# Supplementary Note: A Nanobody Against the Iron Dependent Repressor N-Terminal DNA Binding Domain Protein

Target, iron dependent repressor N-terminal DNA binding domain protein (Eubacteriales): MLTYAQKKYLFAIYRLGQTGGVISSSDVSRLVGVSKASTVKMTQRLSDEGYILKEPYGKISLTDAGIKASSALFSSCLILCDFLKNRVGIDEKEADEDAVRIVAQVSENTVDKLVRFALGDAVNA

Starting nanobody, the first reference: QVQLQESGGGLVQAGGSLRLSCAASGNTSDIIYMGWYRQAPGKEREFVAGILSSGKENYADSVKGRFTISRDNAKNTVYLQMNSLKPEDTAVYYCAVYVYSGSFNVFYELYWGQGTQVTVSS

Co-folded model of the target and the binder:
């Protein structure tokens, strides 16, 4: 089971990978907003648990398990972000940040129910 | 962009079963959600079941335990197995897919199929 901290880092790594570029630990540190030392510690834990691979020169990649975990979180995050922007009226940047926060910090049951609600509301778009 | 082809609808007696299929073609590498919605005469379109790219399934309360959604990622096809059908399940069933551009900041709209009629006689 992924912790809140692990979800935050996996989200950051997944988002960085979506741009097609090389993922560095420095970029992860900057995006998550934490020290380089904290980033090294957490990325080592994620690597030990099989979610990422640590490569030379601070490069990071997702394993198959990391991709599956991130994809589950990312899909819910995208659905909630769209709902917040287009139905609740939250500006795009704030909606993106809040969707990530909800998925990462709120209980799985509540997230599932919010996603189900958003999917049901899609007919009104 | 994305084209949706629904099939499997028809006339069935109460208590019977049907299996709906929806095949997505076009730019399908960015599909994060596939789902089924339905619209009965004189009613608003409503959510039935959906499946996320993660495999997480969602069901309307009215169909839980009777309907099962599944997805064949290799074929970009979603299926809805409908068991223990009731007359109130009579509706046009629509496939819907959610596609994005591969960026966290961009969503595309929900794409809809043309619908397939399901009629459940008593």

All structures and binding effects described here are computed predictions, not measurements. Residues are numbered sequentially along each chain.

## The CDR3 loop

The first mutant carries F104→Y in CDR3. In the reference, F104 packs against the target's Y14 and Q18. Predicted affinity is essentially unchanged, so the reference stays as it is. Y104 makes only light contact with the target's T19, and L52 in CDR2 loses its packing on the target's S75. The added hydroxyl finds no hydrogen bond, but the thinner contacts do not explain why the prediction holds level.

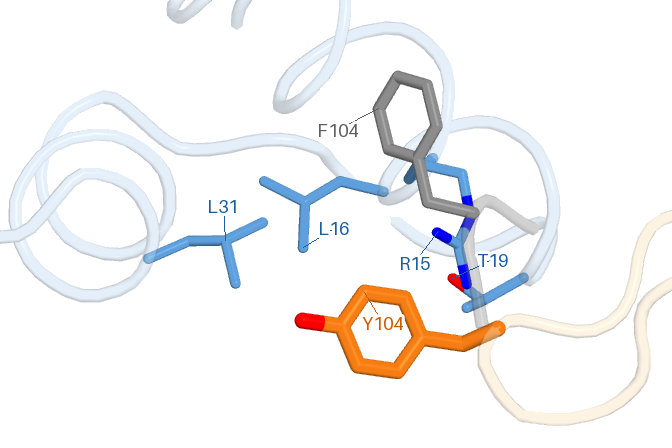
F104→Y, with the old side chain in gray, the new one in orange and the target's R15, L16, T19 and L31 in blue. These views use one predicted model apiece and draw its polar contacts as dashes; the text counts only contacts that most of the models share.

The next mutant joins two CDR3 mutations, Y100→L and N105→I. Y100 packs on the target's F74 and L78, while N105 lightly touches the target's E92 and D96. The mutant comes out behind in the prediction, and the reference is kept. The model does not settle on a trustworthy placement for either new side chain, so the contacts offer no reason, and the two mutations cannot be told apart.

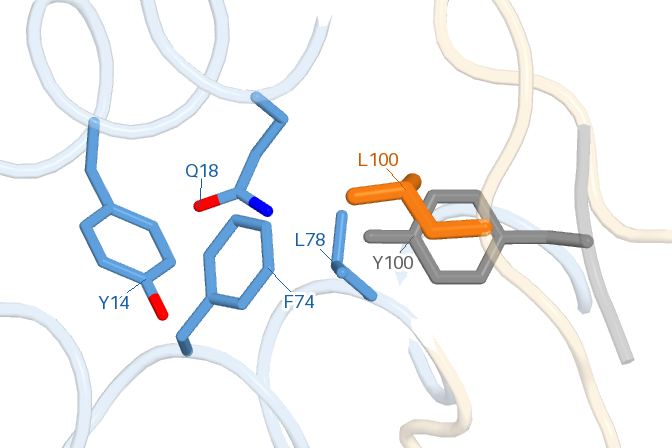
Y100→L near the target's Y14, Q18, F74 and L78.

G102→N also falls in CDR3, at a glycine with no steady contact to the target. The mutant scores level with the reference, which is retained. N102 has no steady contact either, which probably accounts for the flat prediction.

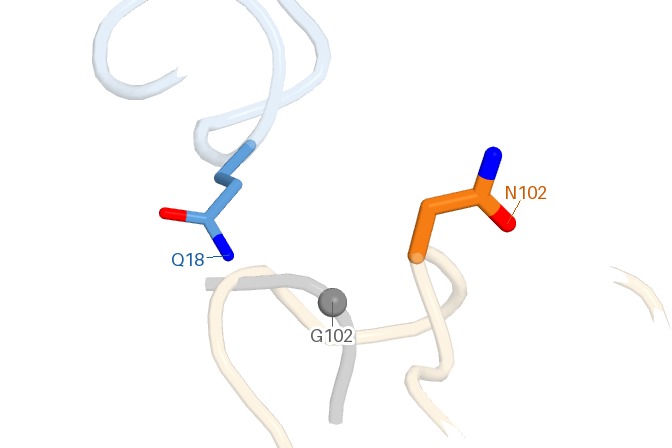
G102→N near the target's Q18.

F107→S replaces a CDR3 phenylalanine that only grazes the target's D82 and K85. This mutant is predicted to strengthen binding, and it becomes the reference. S107 keeps a slight touch on K85, while L52 loses its packing on the target's I79. A likely reason is that a large hydrophobic ring gains little beside two charged residues, so a small polar side chain is the better fit.

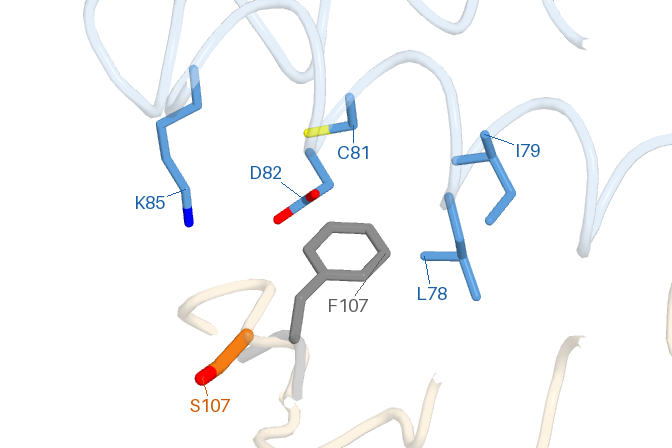
F107→S near the target's L78, I79, C81, D82 and K85.

N105→I is now tried alone. In the current reference, N105 packs on the target's E92. Predicted affinity falls, and the mutation is not carried forward. I105 packs on the target's K8, F11, A12 and L31, and its backbone hydrogen-bonds to D96. The whole pose shifts, however: Y33 trades the target's L119 for L78, and Y37 loses both its hydrogen bond to the backbone of L119 and its packing on V123. The new hydrophobic contact may simply not repay those losses.

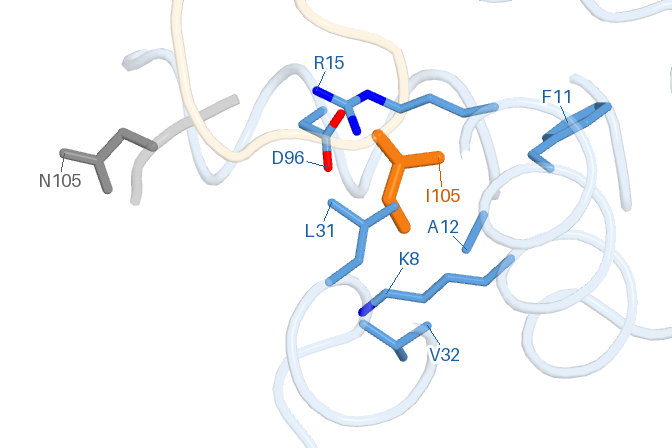
N105→I near the target's K8, F11, A12, R15, L31, V32 and D96.

Two mutations follow toward the end of CDR3, Y108→R and L110→I. Y108 packs on the target's L78 and D82 and hydrogen-bonds to the backbone of L78; L110 packs on the target's A122. Together they are predicted to weaken binding, so the reference stands. R108 forms a salt bridge with D82 but no longer reaches L78, and I110 only skims A122. Perhaps the new charge pair does not compensate for the lost tyrosine contacts, though the share of each mutation is unknown.

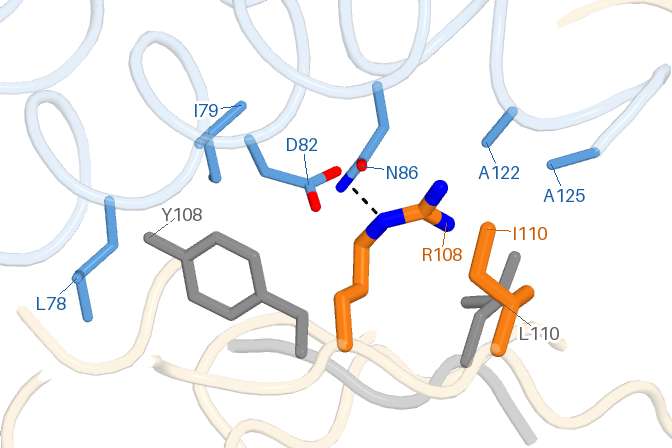
Y108→R and L110→I near the target's L78, I79, D82, N86, A122 and A125.

Another CDR3 pair is Y98→W with Y100→Q. Y98 packs on the target's I79, L119 and A122, and Y100 packs on L78. The mutant scores below the reference, which is unchanged. W98 keeps I79 and A122 but drops L119, while Q100 touches Q18 and L78 only lightly. Polar glutamine is probably a poor partner for hydrophobic L78, but the prediction does not separate its effect from that of W98.

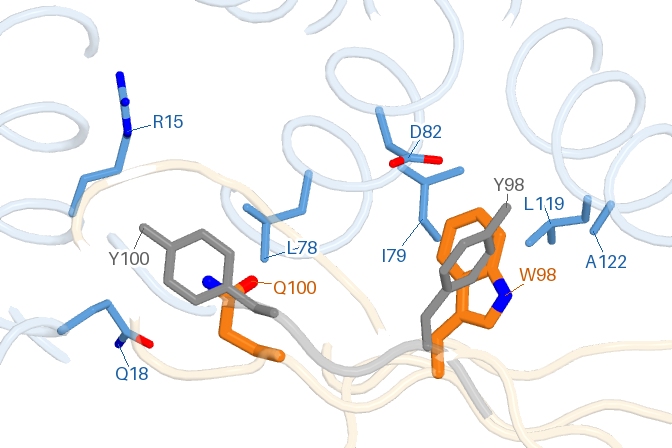
Y98→W and Y100→Q near the target's R15, Q18, L78, I79, D82, L119 and A122.

## The CDR2 loop

N58→Y lies in CDR2, where N58 lightly touches the target's D112, V115, R116 and L119. Predicted affinity rises, and the mutant becomes the reference. Y58 packs firmly on all four residues, although F104 loses its contact with the target's L16. The larger aromatic side chain likely suits this mixed surface because it can cover hydrophobic and charged neighbors at once.

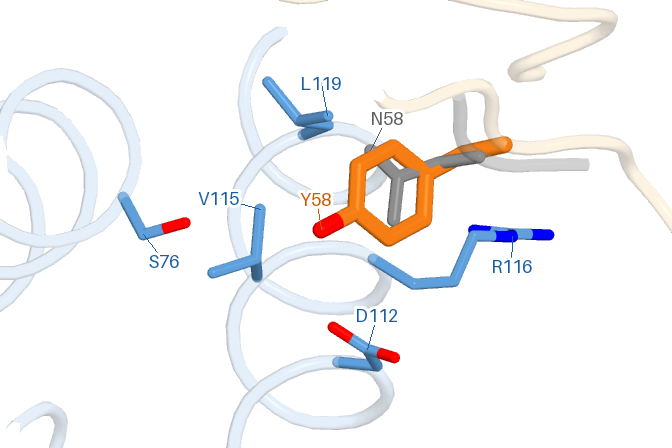
N58→Y near the target's S76, D112, V115, R116 and L119.

L52→F also changes CDR2. L52 rests lightly against the target's S75, S76 and I79. The mutant comes out behind in the prediction and is set aside. Yet F52 packs on S75, I79, V115 and L119, and Y58 gains a hydrogen bond to D112. Against this, S53 loses its hydrogen bond to S75, Y98 its packing on D82 and Y108 its packing on C81. The contacts point both ways and do not clearly explain the decline.

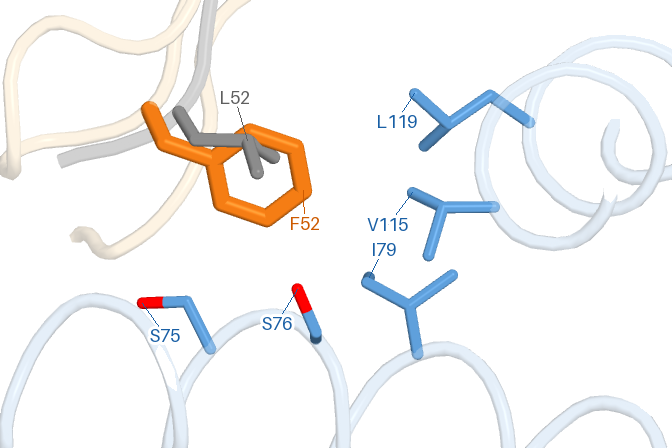
L52→F near the target's S75, S76, I79, V115 and L119.

## CDR3 against the hydrophobic helices

V106→F returns to CDR3, where V106 grazes the target's K85 and E92. The prediction puts this mutant level with the reference, which is kept. F106 packs on the target's F11, F74, C77, L78, C81, D96 and V100, and Y108 gains a hydrogen bond to D82. Meanwhile Y98 loses its hydrogen bond and packing with D82, and Y108 no longer packs on C81. Gains and losses may roughly cancel.

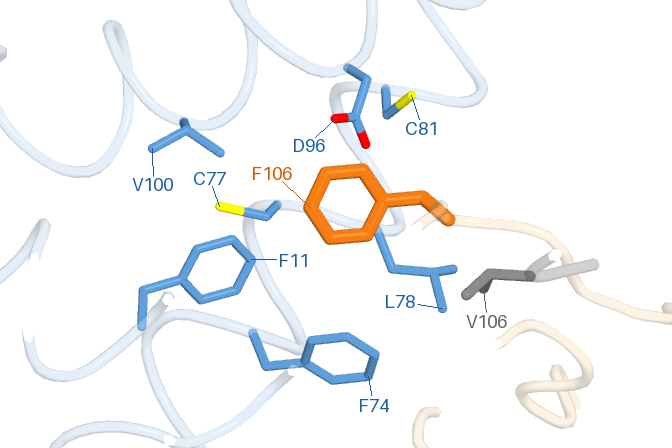
V106→F near the target's F11, F74, C77, L78, C81, D96 and V100.

A triple mutant combines F104→L, V106→F and L110→R, all in CDR3. F104 packs on the target's L31, V106 again grazes K85 and E92, and L110 packs on A122. Predicted affinity increases, and this mutant becomes the reference. L104 packs on L16, T19 and L31, with a backbone hydrogen bond to R15. F106 packs on R15, F74, C77, L78, C81, D96 and V100, with a backbone hydrogen bond to K85. R110 hydrogen-bonds to the backbone of A122. Since V106→F alone is neutral on the previous reference, the gain presumably needs at least one of its partners, but which one is unresolved.

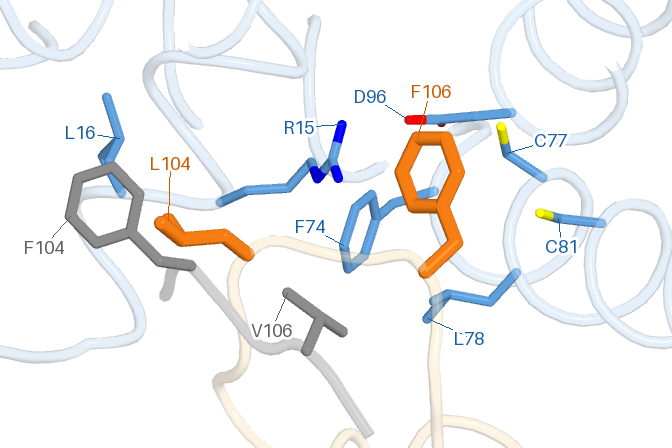
V106→F and F104→L near the target's R15, L16, F74, C77, L78, C81 and D96.

Y100→L is next tested by itself. Y100 packs on the target's Q18, F74 and L78. The mutant is predicted to weaken binding, and Y100 remains in the reference. L100 keeps all three contacts and adds R15, while I32 loses a backbone hydrogen bond to S75 and L104 its packing on L16. Losing the aromatic ring may matter, but the contacts at position 100 do not show why.

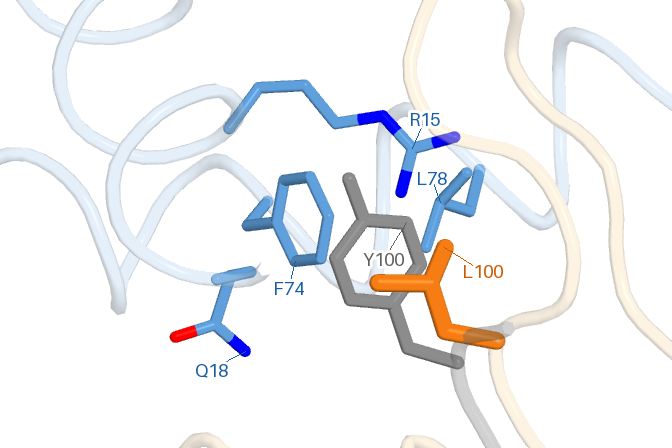
Y100→L near the target's R15, Q18, F74 and L78.

## CDR1, CDR2 and CDR3 together

Another triple mutant brings L52→F in CDR2 together with Y100→L and N105→I in CDR3. L52 packs on the target's S75, Y100 on Q18, F74 and L78, and N105 hydrogen-bonds to E92. This combination scores above the reference and replaces it. F52 packs on S75, I79 and L119; L100 on R15, Q18, F74 and L78; I105 on K8, F11, A12 and L31, with a backbone hydrogen bond to R15. Each mutation scores lower when made alone, Y100→L on this same reference and the other two on earlier ones. The likely lesson is that their hydrophobic side chains depend on their surroundings, and no single one can take the credit.

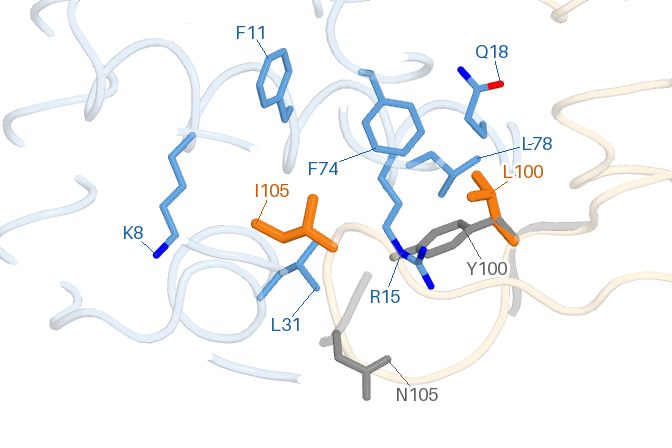
Y100→L and N105→I near the target's K8, F11, R15, Q18, L31, F74 and L78.

S53→N, in CDR2, replaces a serine that lightly touches the target's Y14 and Q18. Predicted affinity barely moves, and S53 is retained. N53 hydrogen-bonds to Q18, while R45 in the framework loses its packing on V123. One polar contact gained and another contact lost may balance out.

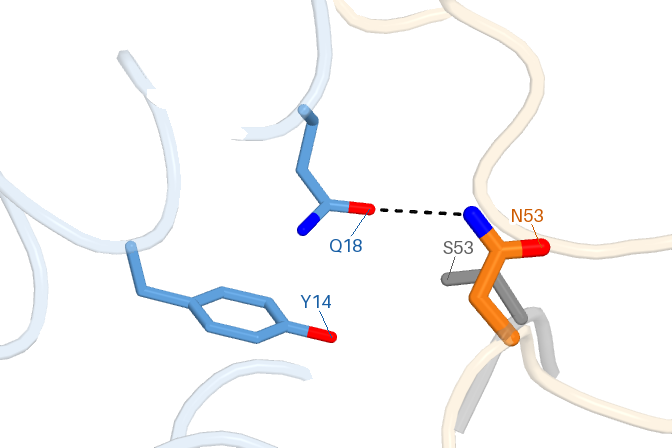
S53→N near the target's Y14 and Q18.

G102→H revisits the CDR3 glycine, whose backbone now hydrogen-bonds to the target's R15. The mutant comes out behind in the prediction, so G102 stays. H102 only brushes R15 and the backbone hydrogen bond is gone; L100 also loses its packing on R15, and I105 its packing on K8. A bulkier side chain is probably less compatible with this close backbone contact.

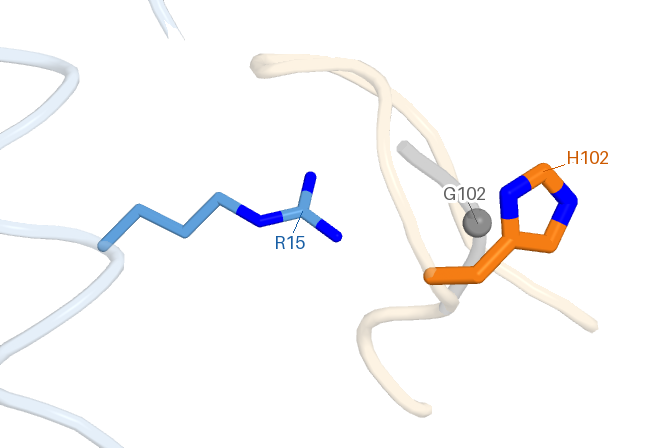
G102→H near the target's R15.

The next mutant pairs D30→G in CDR1 with S54→Y in CDR2. D30 lightly touches the target's Q18 and T19, and S54 packs on S71. The pair is predicted to strengthen binding and becomes the reference. G30 keeps the same light touches, whereas Y54 packs on S71, A72 and S75. Elsewhere, Y37 regains its hydrogen bond to the backbone of L119. The larger tyrosine surface plausibly helps, but D30→G is not tested separately and may contribute.

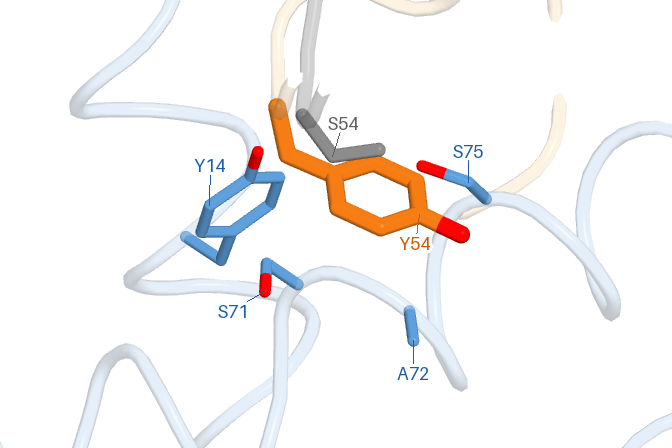
S54→Y near the target's Y14, S71, A72 and S75.

S53→A removes the hydroxyl of the CDR2 serine, which in this reference hydrogen-bonds to the target's Q18. The mutant scores about the same, and S53 is kept. A53 only lightly touches Q18, so that hydrogen bond probably adds little to the predicted affinity.

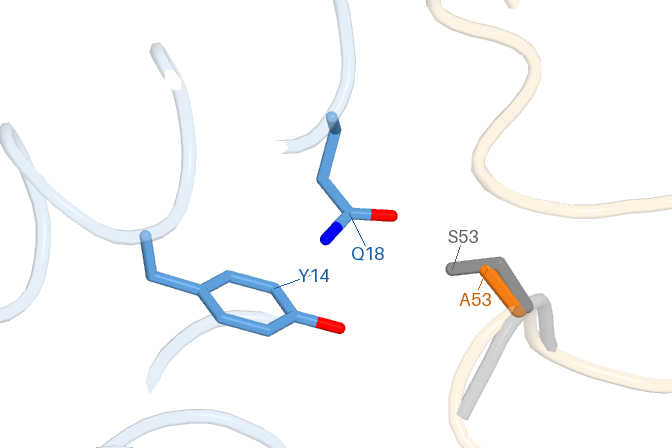
S53→A near the target's Y14 and Q18.

## The final interface

The best design overall is the mutant that introduced D30→G and S54→Y, together with every mutation carried forward before it. Its predicted affinity is far above that of the starting nanobody.

Final nanobody: QVQLQESGGGLVQAGGSLRLSCAASGNTSGIIYMGWYRQAPGKEREFVAGIFSYGKEYYADSVKGRFTISRDNAKNTVYLQMNSLKPEDTAVYYCAVYVLSGSLIFSYERYWGQGTQVTVSS

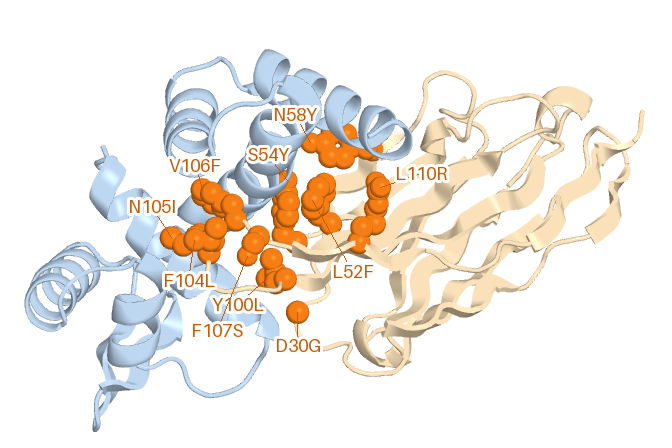
The whole final complex, with the target in pale blue, the nanobody in pale orange and the side chains that differ from the start as orange spheres.

## What this target wants from a binder

The predictions favor a hydrophobic CDR3 core against the target's helices. In the final model, F106 packs among F11, F74, C77, L78, C81 and V100, I105 meets F11, A12, L31 and V32, and L100 covers F74 and L78. These side chains work as a set: V106→F alone is neutral, and N105→I and Y100→L alone are unfavorable in the backgrounds tested. Near D82 and K85, a small polar residue at 107 is preferred to phenylalanine.

In CDR2, tyrosine at 58 is the clearest single gain, spanning D112, V115, R116 and L119. Tyrosine at 54 looks useful over S71, A72 and S75, and phenylalanine at 52 over I79 and L119, though both arrive with other mutations. Position 53 tolerates serine, asparagine or alanine.

Glycine at 102 is best kept once its backbone contacts R15. Tyrosine at 108, beside L78 and D82, and Y98, beside I79 and L119, are also sensible to keep, although their replacements are tested only in pairs. Arginine at 110 can reach the backbone of A122, but its separate value is unknown. The main things to avoid are bulk at 102 and judging a hydrophobic mutation in CDR3 without the neighbors it will pack beside.